# Fitting a nanobody to a DUF4180 protein

The target is a DUF4180 domain-containing protein from Spirochaetia, possibly just one domain of it, and the binder is a nanobody.

Target sequence: MRFEIIERQGMSIARVKSHHVLIRDVDTALDLMADAYYQAKTRRLILDADAFDPRFFDLSTRLAGDILQKFVTYSVKLAIVGSFSQVTSKSLRDFIRESNQGTDIFFCNSDDEAVQRLAM

Starting nanobody: QVQLVESGGGLVQAGGSLRLACIASGRTSTVLAMAWFRQAPGKEREFVAAISVTGRRTYYGESVKGRFTISRDNAKNTVYLQMNRLKPEDTAVYFCAAISLAELENPDALEFNFWGQGTQVTVSS

The predicted pose of the binder on its target:
Amino acid sequence: MRFEIIERQGMSIARVKSHHVLIRDVDTALDLMADAYYQAKTRRLILDADAFDPRFFDLSTRLAGDILQKFVTYSVKLAIVGSFSQVTSKSLRDFIRESNQGTDIFFCNSDDEAVQRLAM
Amino acid sequence: QVQLVESGGGLVQAGGSLRLACIASGRTSTVLAMAWFRQAPGKEREFVAAISVTGRRTYYGESVKGRFTISRDNAKNTVYLQMNRLKPEDTAVYFCAAISLAELENPDALEFNFWGQGTQVTVSS
């Protein structure tokens, strides 16, 4: 796992690079937030959708809710980059739409979108 | 608020060992990491070691790597620093510190925001 630091509008954003699933549960999400704080010196993260256990995107598992609540509780802003315009599940589309209306957790289709949302 | 209380300091001969403990109390549910810092007379405070809330991430200052081990017992809200092969240069006041990210007013602030009172470690030659 590696952090690429992006500076935008006076803010540092960590783009997380990995060839492996990083977040499988609440504890692995907490580990990543600690690594970002200590190694990358930021509370603004960009992750690929592929960095999450696939069960994250199955809302019936409650995994997304449990994990994302920790990002909110710890005031860590997160952008997840993936092909979200192609999502066919109504419940997942509704969840993404509601999340994107907030200020903390964003589902984005590109890195440029993710950086723009986290820098605001 | 988080309160941090250190213990386990003392006088030890060079080559010896000590184990420091830091007990956390108060609003600990938002603590992301805990750390040890040290300050020798006339010097700036130096990072020693840190451990994540899960205990699965540990970080060490270069001068102590391989000699000191940080660990935690979440059931007791306690973080330990095992200090082995102590040198006179390790003589300092050792401070426990914590990061509670949810209690930072500035979301871009990156600092340990809670500190203990410190415990003295003296290593004689």

Every structure and every shift in binding described here comes from computation, not experiment. Residues are numbered sequentially along each chain, with no antibody numbering scheme.

The starting nanobody sits on a largely helical face of the target. In its CDR2 loop, R56 and R57 form salt bridges with target D31, and R57 also pairs with target D35. Binder T54 hydrogen bonds to target D31, binder V53 touches target L30, and binder Y59 reaches target D35 and Y38.

CDR1 meets target Y74 through V31 and L32. CDR3 lays I99, L101 and L110 across the patch around target Y37 and R43, while its D108 forms a salt bridge with target R44. This design is the first lead, and each trial mutates whichever nanobody is the current lead.

## Trial 1

What happens with V to I at position 31 and R to N at position 57?

Prediction: A large predicted loss, and the starting design stays in the lead.

Binder V31 bonds to target Y74 through its backbone, which isoleucine could also do. Binder R57 pairs with target D31 and D35, and asparagine lacks both its charge and its reach. That makes position 57 the likelier cause, although the mutations come together and the variant has no reliable pose to inspect.

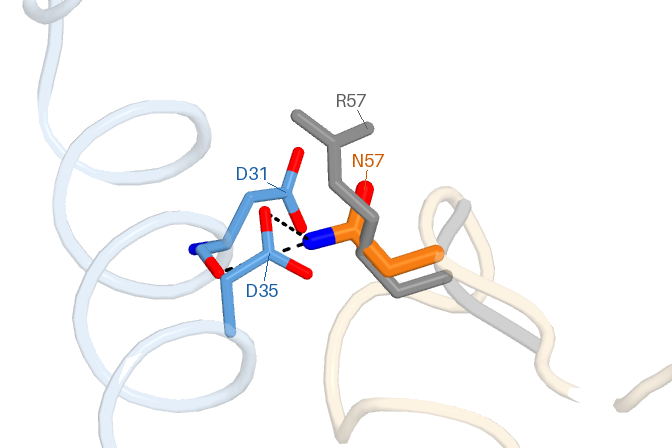
R to N at position 57 beside target D31 and D35, with the old side chain in gray, the new one in orange and target residues in blue. Only one of the repeated predictions is pictured each time, with dashes for its possible hydrogen bonds; the text goes by what most predictions agree on, which may be fewer bonds.

## Trial 2

How does the design respond to R to F at position 56 and D to T at position 108?

Prediction: The modelled interface deteriorates, so neither mutation is kept.

In the current lead, binder R56 pairs with target D31, and binder D108 with target R44. Both replacements are neutral and cannot form salt bridges. Lost charge pairing is a plausible reason, but the variant's placement is too uncertain to show its contacts.

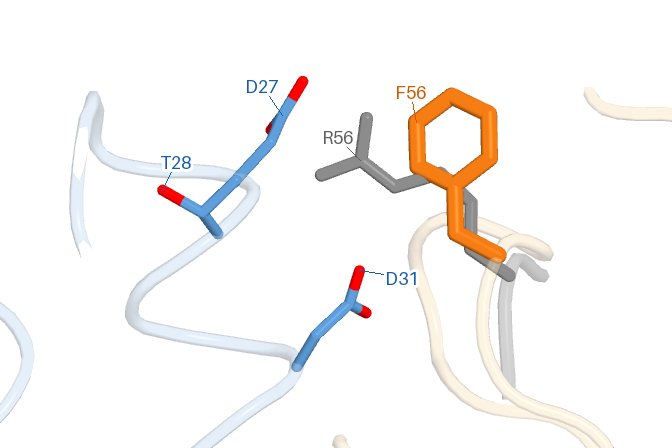
R to F at position 56, with target D27, T28 and D31.

## Trial 3

What does Y to V at position 59 do on its own?

Prediction: Predicted affinity decreases, and the tyrosine stays.

Binder Y59 hydrogen bonds to target D35 and rests against target Y38. Valine has no hydroxyl and is much shorter, so it probably does neither job. No dependable structure emerges to confirm that, but the loss does belong to this single mutation.

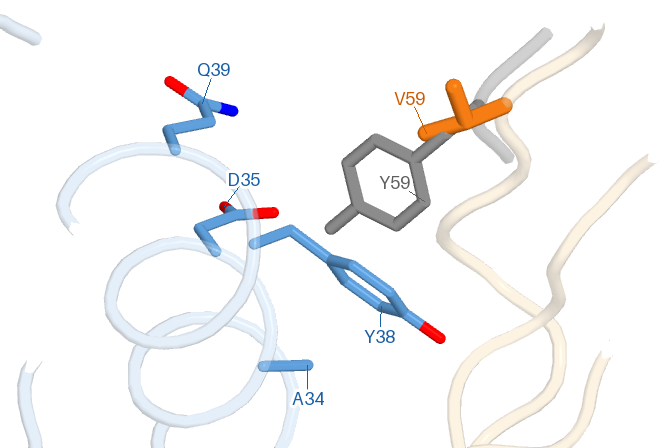
Y to V at position 59, with target A34, D35, Y38 and Q39.

## Trial 4

What follows from L to Y at position 32 and T to N at position 54?

Prediction: Predicted affinity increases sharply, and both mutations enter the current lead.

Binder L32 leans on target Y74. Tyrosine keeps that contact, adds target Y37 and hydrogen bonds to the backbone of target M33. At binder position 54, asparagine retains threonine's hydrogen bond to target D31 and adds bonds to the side chain and backbone of target D27. An amide offers more hydrogen bond donors than a hydroxyl, which may suit this acidic patch.

Nearby, binder R56 gains contact with target D27, and binder R57 and Y59 with target A34, while binder E111 loses its backbone bond to target Y37. This trial alone cannot divide the credit between the mutations.

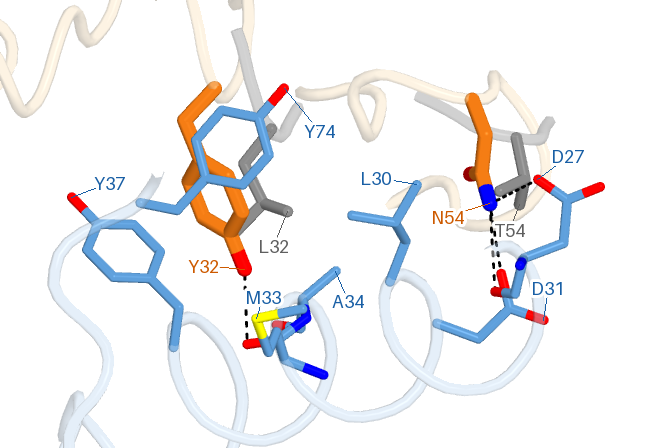
T to N at position 54 and L to Y at position 32, with target residues including D27, D31, M33, Y37 and Y74.

## Trial 5

What is the effect of N to T at position 54 with P to E at position 107?

Prediction: The modelled interface deteriorates markedly, leaving the current lead in place.

Restoring threonine presumably gives up the hydrogen bonds between binder N54 and target D27. Binder P107 bonds to target R43 through its backbone, and replacing a proline could loosen the loop. Without a trustworthy pose for the variant, neither idea can be checked.

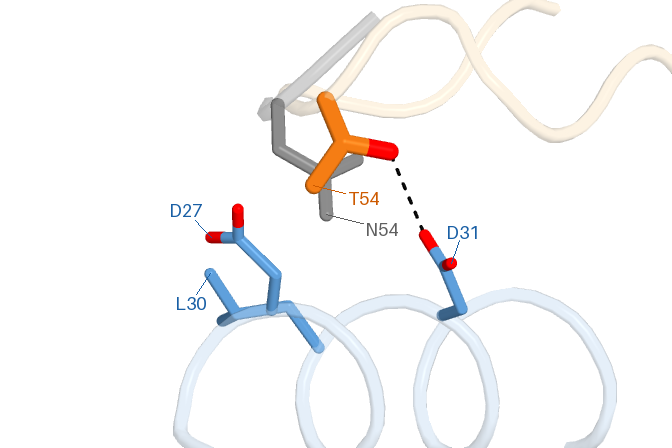
N to T at position 54, with target D27, L30 and D31.

## Trial 6

How do Y to I at position 32 and R to H at position 56 fare?

Prediction: Predicted affinity decreases steeply, and both are dropped.

Isoleucine cannot reproduce the side-chain hydrogen bond from binder Y32 to the backbone of target M33. Histidine, shorter than arginine and mostly neutral, is a poor substitute in the salt bridge between binder R56 and target D31. The variant finds no clear binding position, so each mutation's share is unknown.

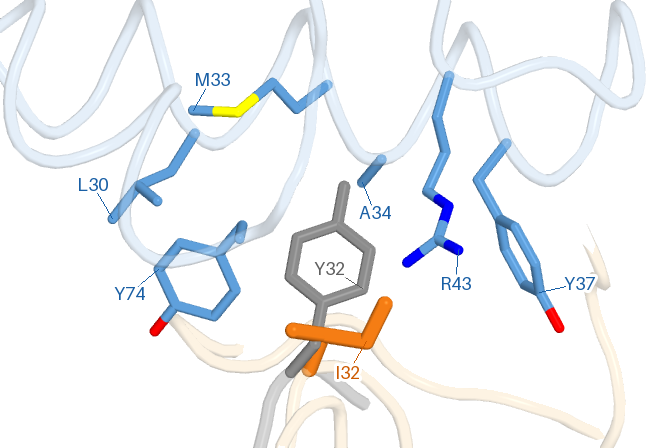
Y to I at position 32, with target residues including M33, A34, Y37 and Y74.

## Trial 7

What comes of T to I at position 30 and D to T at position 108?

Prediction: The result is a predicted loss, and the current lead stands.

Binder position 30 has no lasting target contact with either side chain. At position 108, the salt bridge to target R44 gives way to a glancing touch on target Y37. Binder A109 also loses a backbone bond to target R43, and binder F112 loses contact with target Y38. The pattern suggests that D108 helps hold this stretch of CDR3 in place.

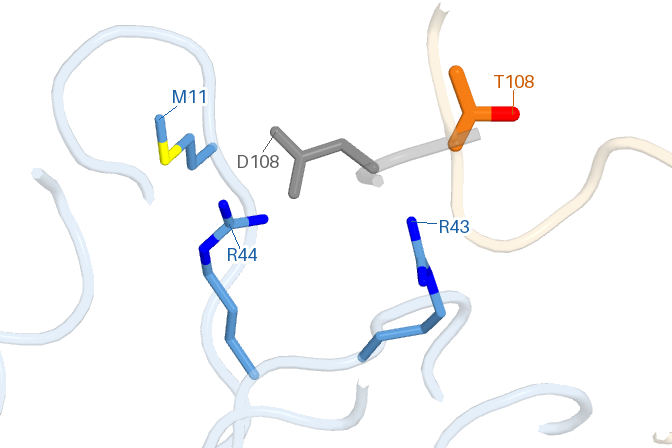
D to T at position 108, with target M11, R43 and R44.

## Trial 8

What about L to R at position 101 and D to W at position 108?

Prediction: A large predicted loss, so neither is carried forward.

Binder L101 lies against target Y74, and arginine would bring a charge to that nonpolar contact. Tryptophan replaces the acid that pairs with target R44 with a bulky, neutral ring. Either could be disruptive, and the variant cannot be placed reliably enough to tell.

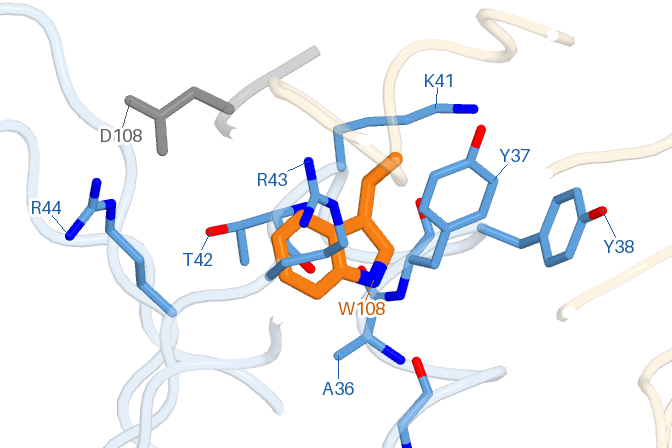
D to W at position 108, with the variant laid onto the earlier design's pose near target Y37, K41, R43 and R44.

## Trial 9

Where do A to M at position 33 and P to E at position 107 take the design?

Prediction: The modelled interface improves, and this variant becomes the current lead.

Binder A33 touches target Y38, whereas the longer methionine settles against target A34 and Y37. Target Y38 changes partners, gaining the binder's framework residue F47 and losing binder A50 and F112. Binder position 107 gives up its backbone bond to target R43, and the glutamate makes no persistent contact here. Better filling of the nonpolar surface by methionine is a reasonable reading, though its effect is not isolated.

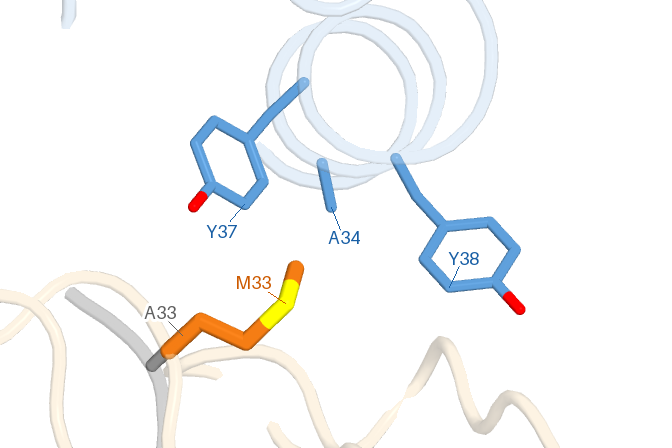
A to M at position 33, with target A34, Y37 and Y38.

## Trial 10

What happens with R to L at position 56 and L to K at position 104?

Prediction: Predicted affinity decreases greatly, and the current lead is retained.

Binder R56 now forms salt bridges with target D27 and D31. Leucine still touches D27 but offers no charge to pair with it. Binder L104 only grazes target R43, and lysine there finds no regular partner. The missing arginine therefore looks like the main cost.

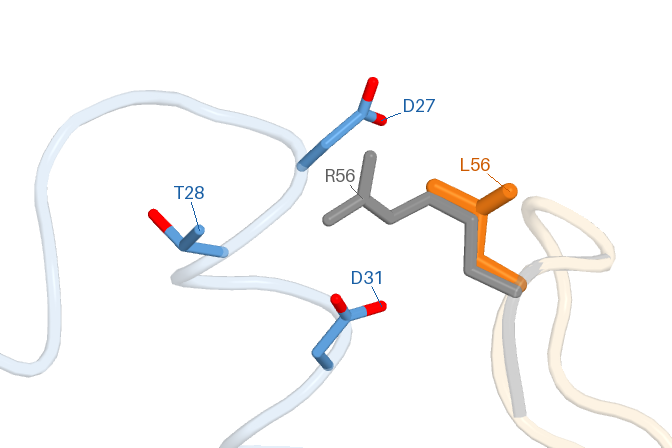
R to L at position 56, with target D27, T28 and D31.

## Trial 11

How does the design take S to M at position 29 and N to D at position 54?

Prediction: The modelled interface deteriorates severely, and both mutations are set aside.

Binder S29 only brushes target T73 and Y74, while binder N54 hydrogen bonds to target D27 and D31. Aspartate has nearly the shape of asparagine, but it replaces a donor group with a negative charge beside those acids. Repulsion is a likely explanation, inferred from chemistry because the variant yields no convincing pose.

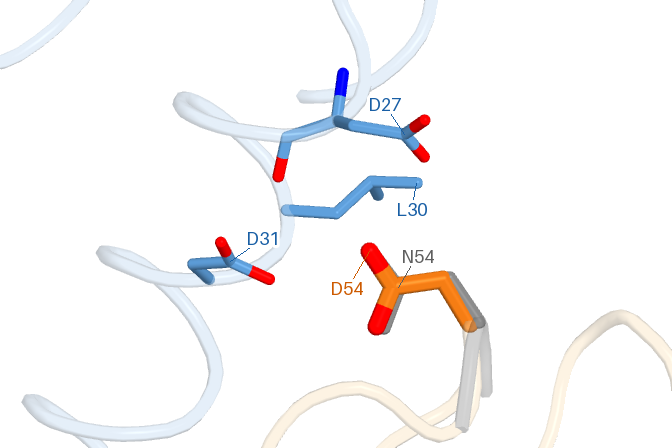
N to D at position 54, with the variant laid onto the earlier design's pose near target D27, L30 and D31.

## Trial 12

What do R to N at position 57 and E to F at position 111 change?

Prediction: They bring a large predicted loss, and neither is kept.

Binder N57 still touches target D31 and A34, but the arginine's salt bridges to target D31 and D35 are gone. In CDR3, where E111 hardly meets target Y37, F111 gains a backbone bond to it as binder L110 loses one. That looks like an even trade, pointing to the lost charge at position 57 and echoing trial 1.

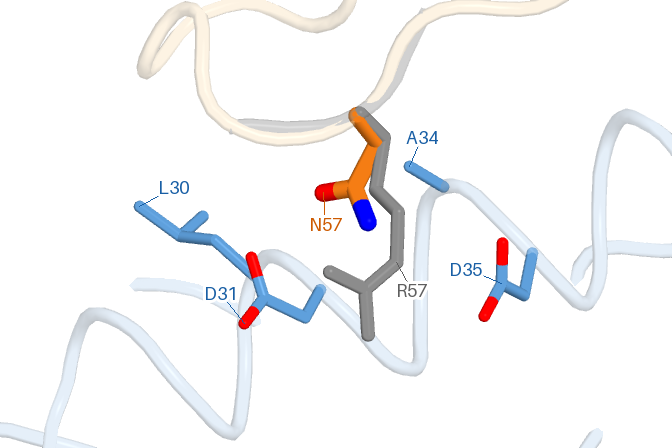
R to N at position 57, with target L30, D31, A34 and D35.

## Trial 13

What results from N to T at position 54 with E to L at position 103?

Prediction: Predicted affinity decreases substantially, so the current lead is unchanged.

Binder T54 keeps a hydrogen bond to target D31 but lacks asparagine's bonds to target D27. Other contacts slip too: binder M33 leaves target Y37, binder R56 fits less closely against target D27, and binder R57 leaves target A34, although binder E111 regains a backbone bond to target Y37. Position 103 has no stable target contact before or after, which suggests that position 54 matters more.

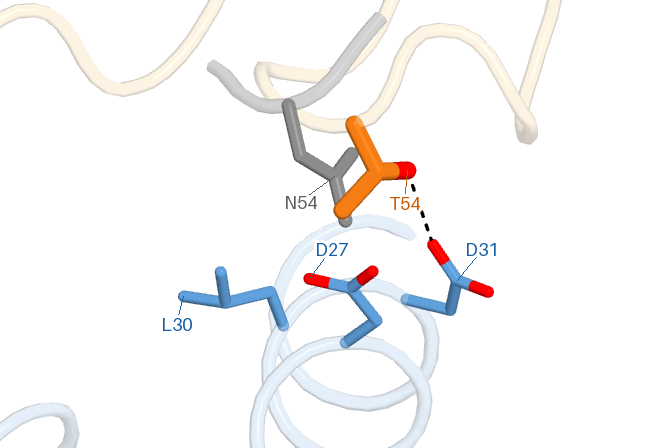
N to T at position 54, shown with target D27, L30 and D31.

## Trial 14

What does T to E at position 30 do alone?

Prediction: Predicted affinity is about the same, and the current lead keeps its threonine.

Binder T30 only skims target Y74, and glutamate makes no consistent contact, as might be expected at the rim of an interface. Elsewhere, a salt bridge appears between binder E107 and target R44, with no evident net benefit.

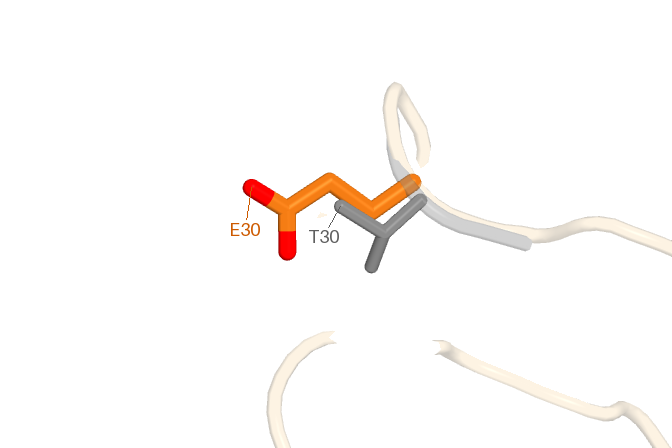
T to E at position 30, with no target residue close enough to be drawn.

## Trial 15

What is the effect of Y to L at position 32?

Prediction: A large predicted gain, and this variant takes over as the current lead.

Leucine keeps the contacts with target Y37 and Y74 but gives up the tyrosine's contacts with target M33 and A34, including hydrogen bonds to their backbone. CDR3 adjusts: binder L101 shifts from target Y74 to Y37, binder L110 shifts its packing from target Y37 to R43, and binder E107 pairs with target R44.

These contacts do not fully explain so large a gain. One possibility is that the smaller leucine fits better now that methionine occupies binder position 33. The result also hints that N54 drove the gain in trial 4, though tyrosine may have behaved differently beside alanine.

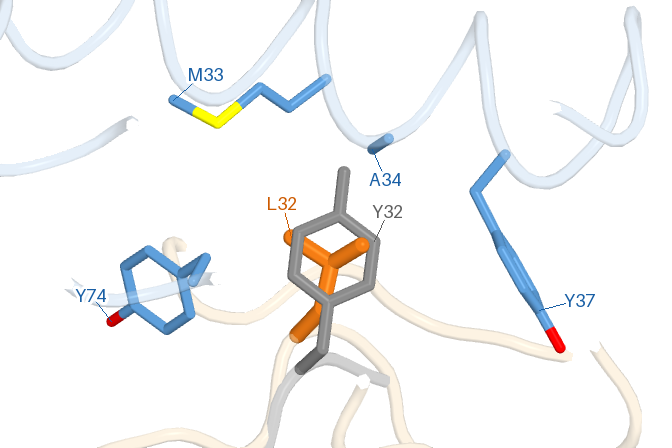
Y to L at position 32, with target M33, A34, Y37 and Y74.

## The final design

The variant from trial 15 is the best overall, with a confidently modelled interface and a large predicted gain over the start. It carries A to M at position 33, T to N at position 54 and P to E at position 107, while position 32 is back to its original leucine.

Final nanobody: QVQLVESGGGLVQAGGSLRLACIASGRTSTVLMMAWFRQAPGKEREFVAAISVNGRRTYYGESVKGRFTISRDNAKNTVYLQMNRLKPEDTAVYFCAAISLAELENEDALEFNFWGQGTQVTVSS

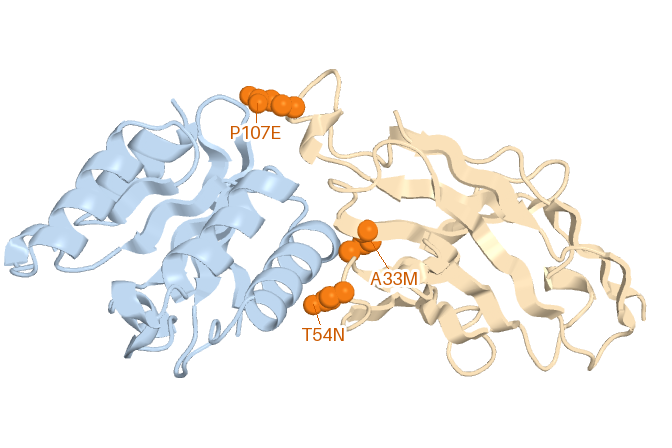
The whole final complex, with the target in pale blue, the binder in pale orange and the side chains that differ from the start as orange spheres.

## What this target wants from a binder

The predictions favor positive charges and hydrogen bond donors facing the target's acidic D27, D31 and D35. In the binder's CDR2, that means asparagine at 54, arginines at 56 and 57, and tyrosine at 59. Every variant that gives up one of these shows a predicted loss, though only Y59 is tested alone.

Against target A34, Y37 and Y74, they favor nonpolar side chains: binder L32 and M33, supported by I99 and L101. Near target R44 they favor an acid at binder position 108. Binder E107 joins that pairing in the final model, but its own contribution is uncertain. Binder position 30 tolerates glutamate.

The changes to avoid, on these predictions, are neutral replacements for binder R56, R57 or D108, threonine or aspartate at 54, valine at 59, and possibly a charge at 101. Beside binder M33, leucine is favored over tyrosine at position 32, even though the tyrosine makes hydrogen bonds that leucine cannot.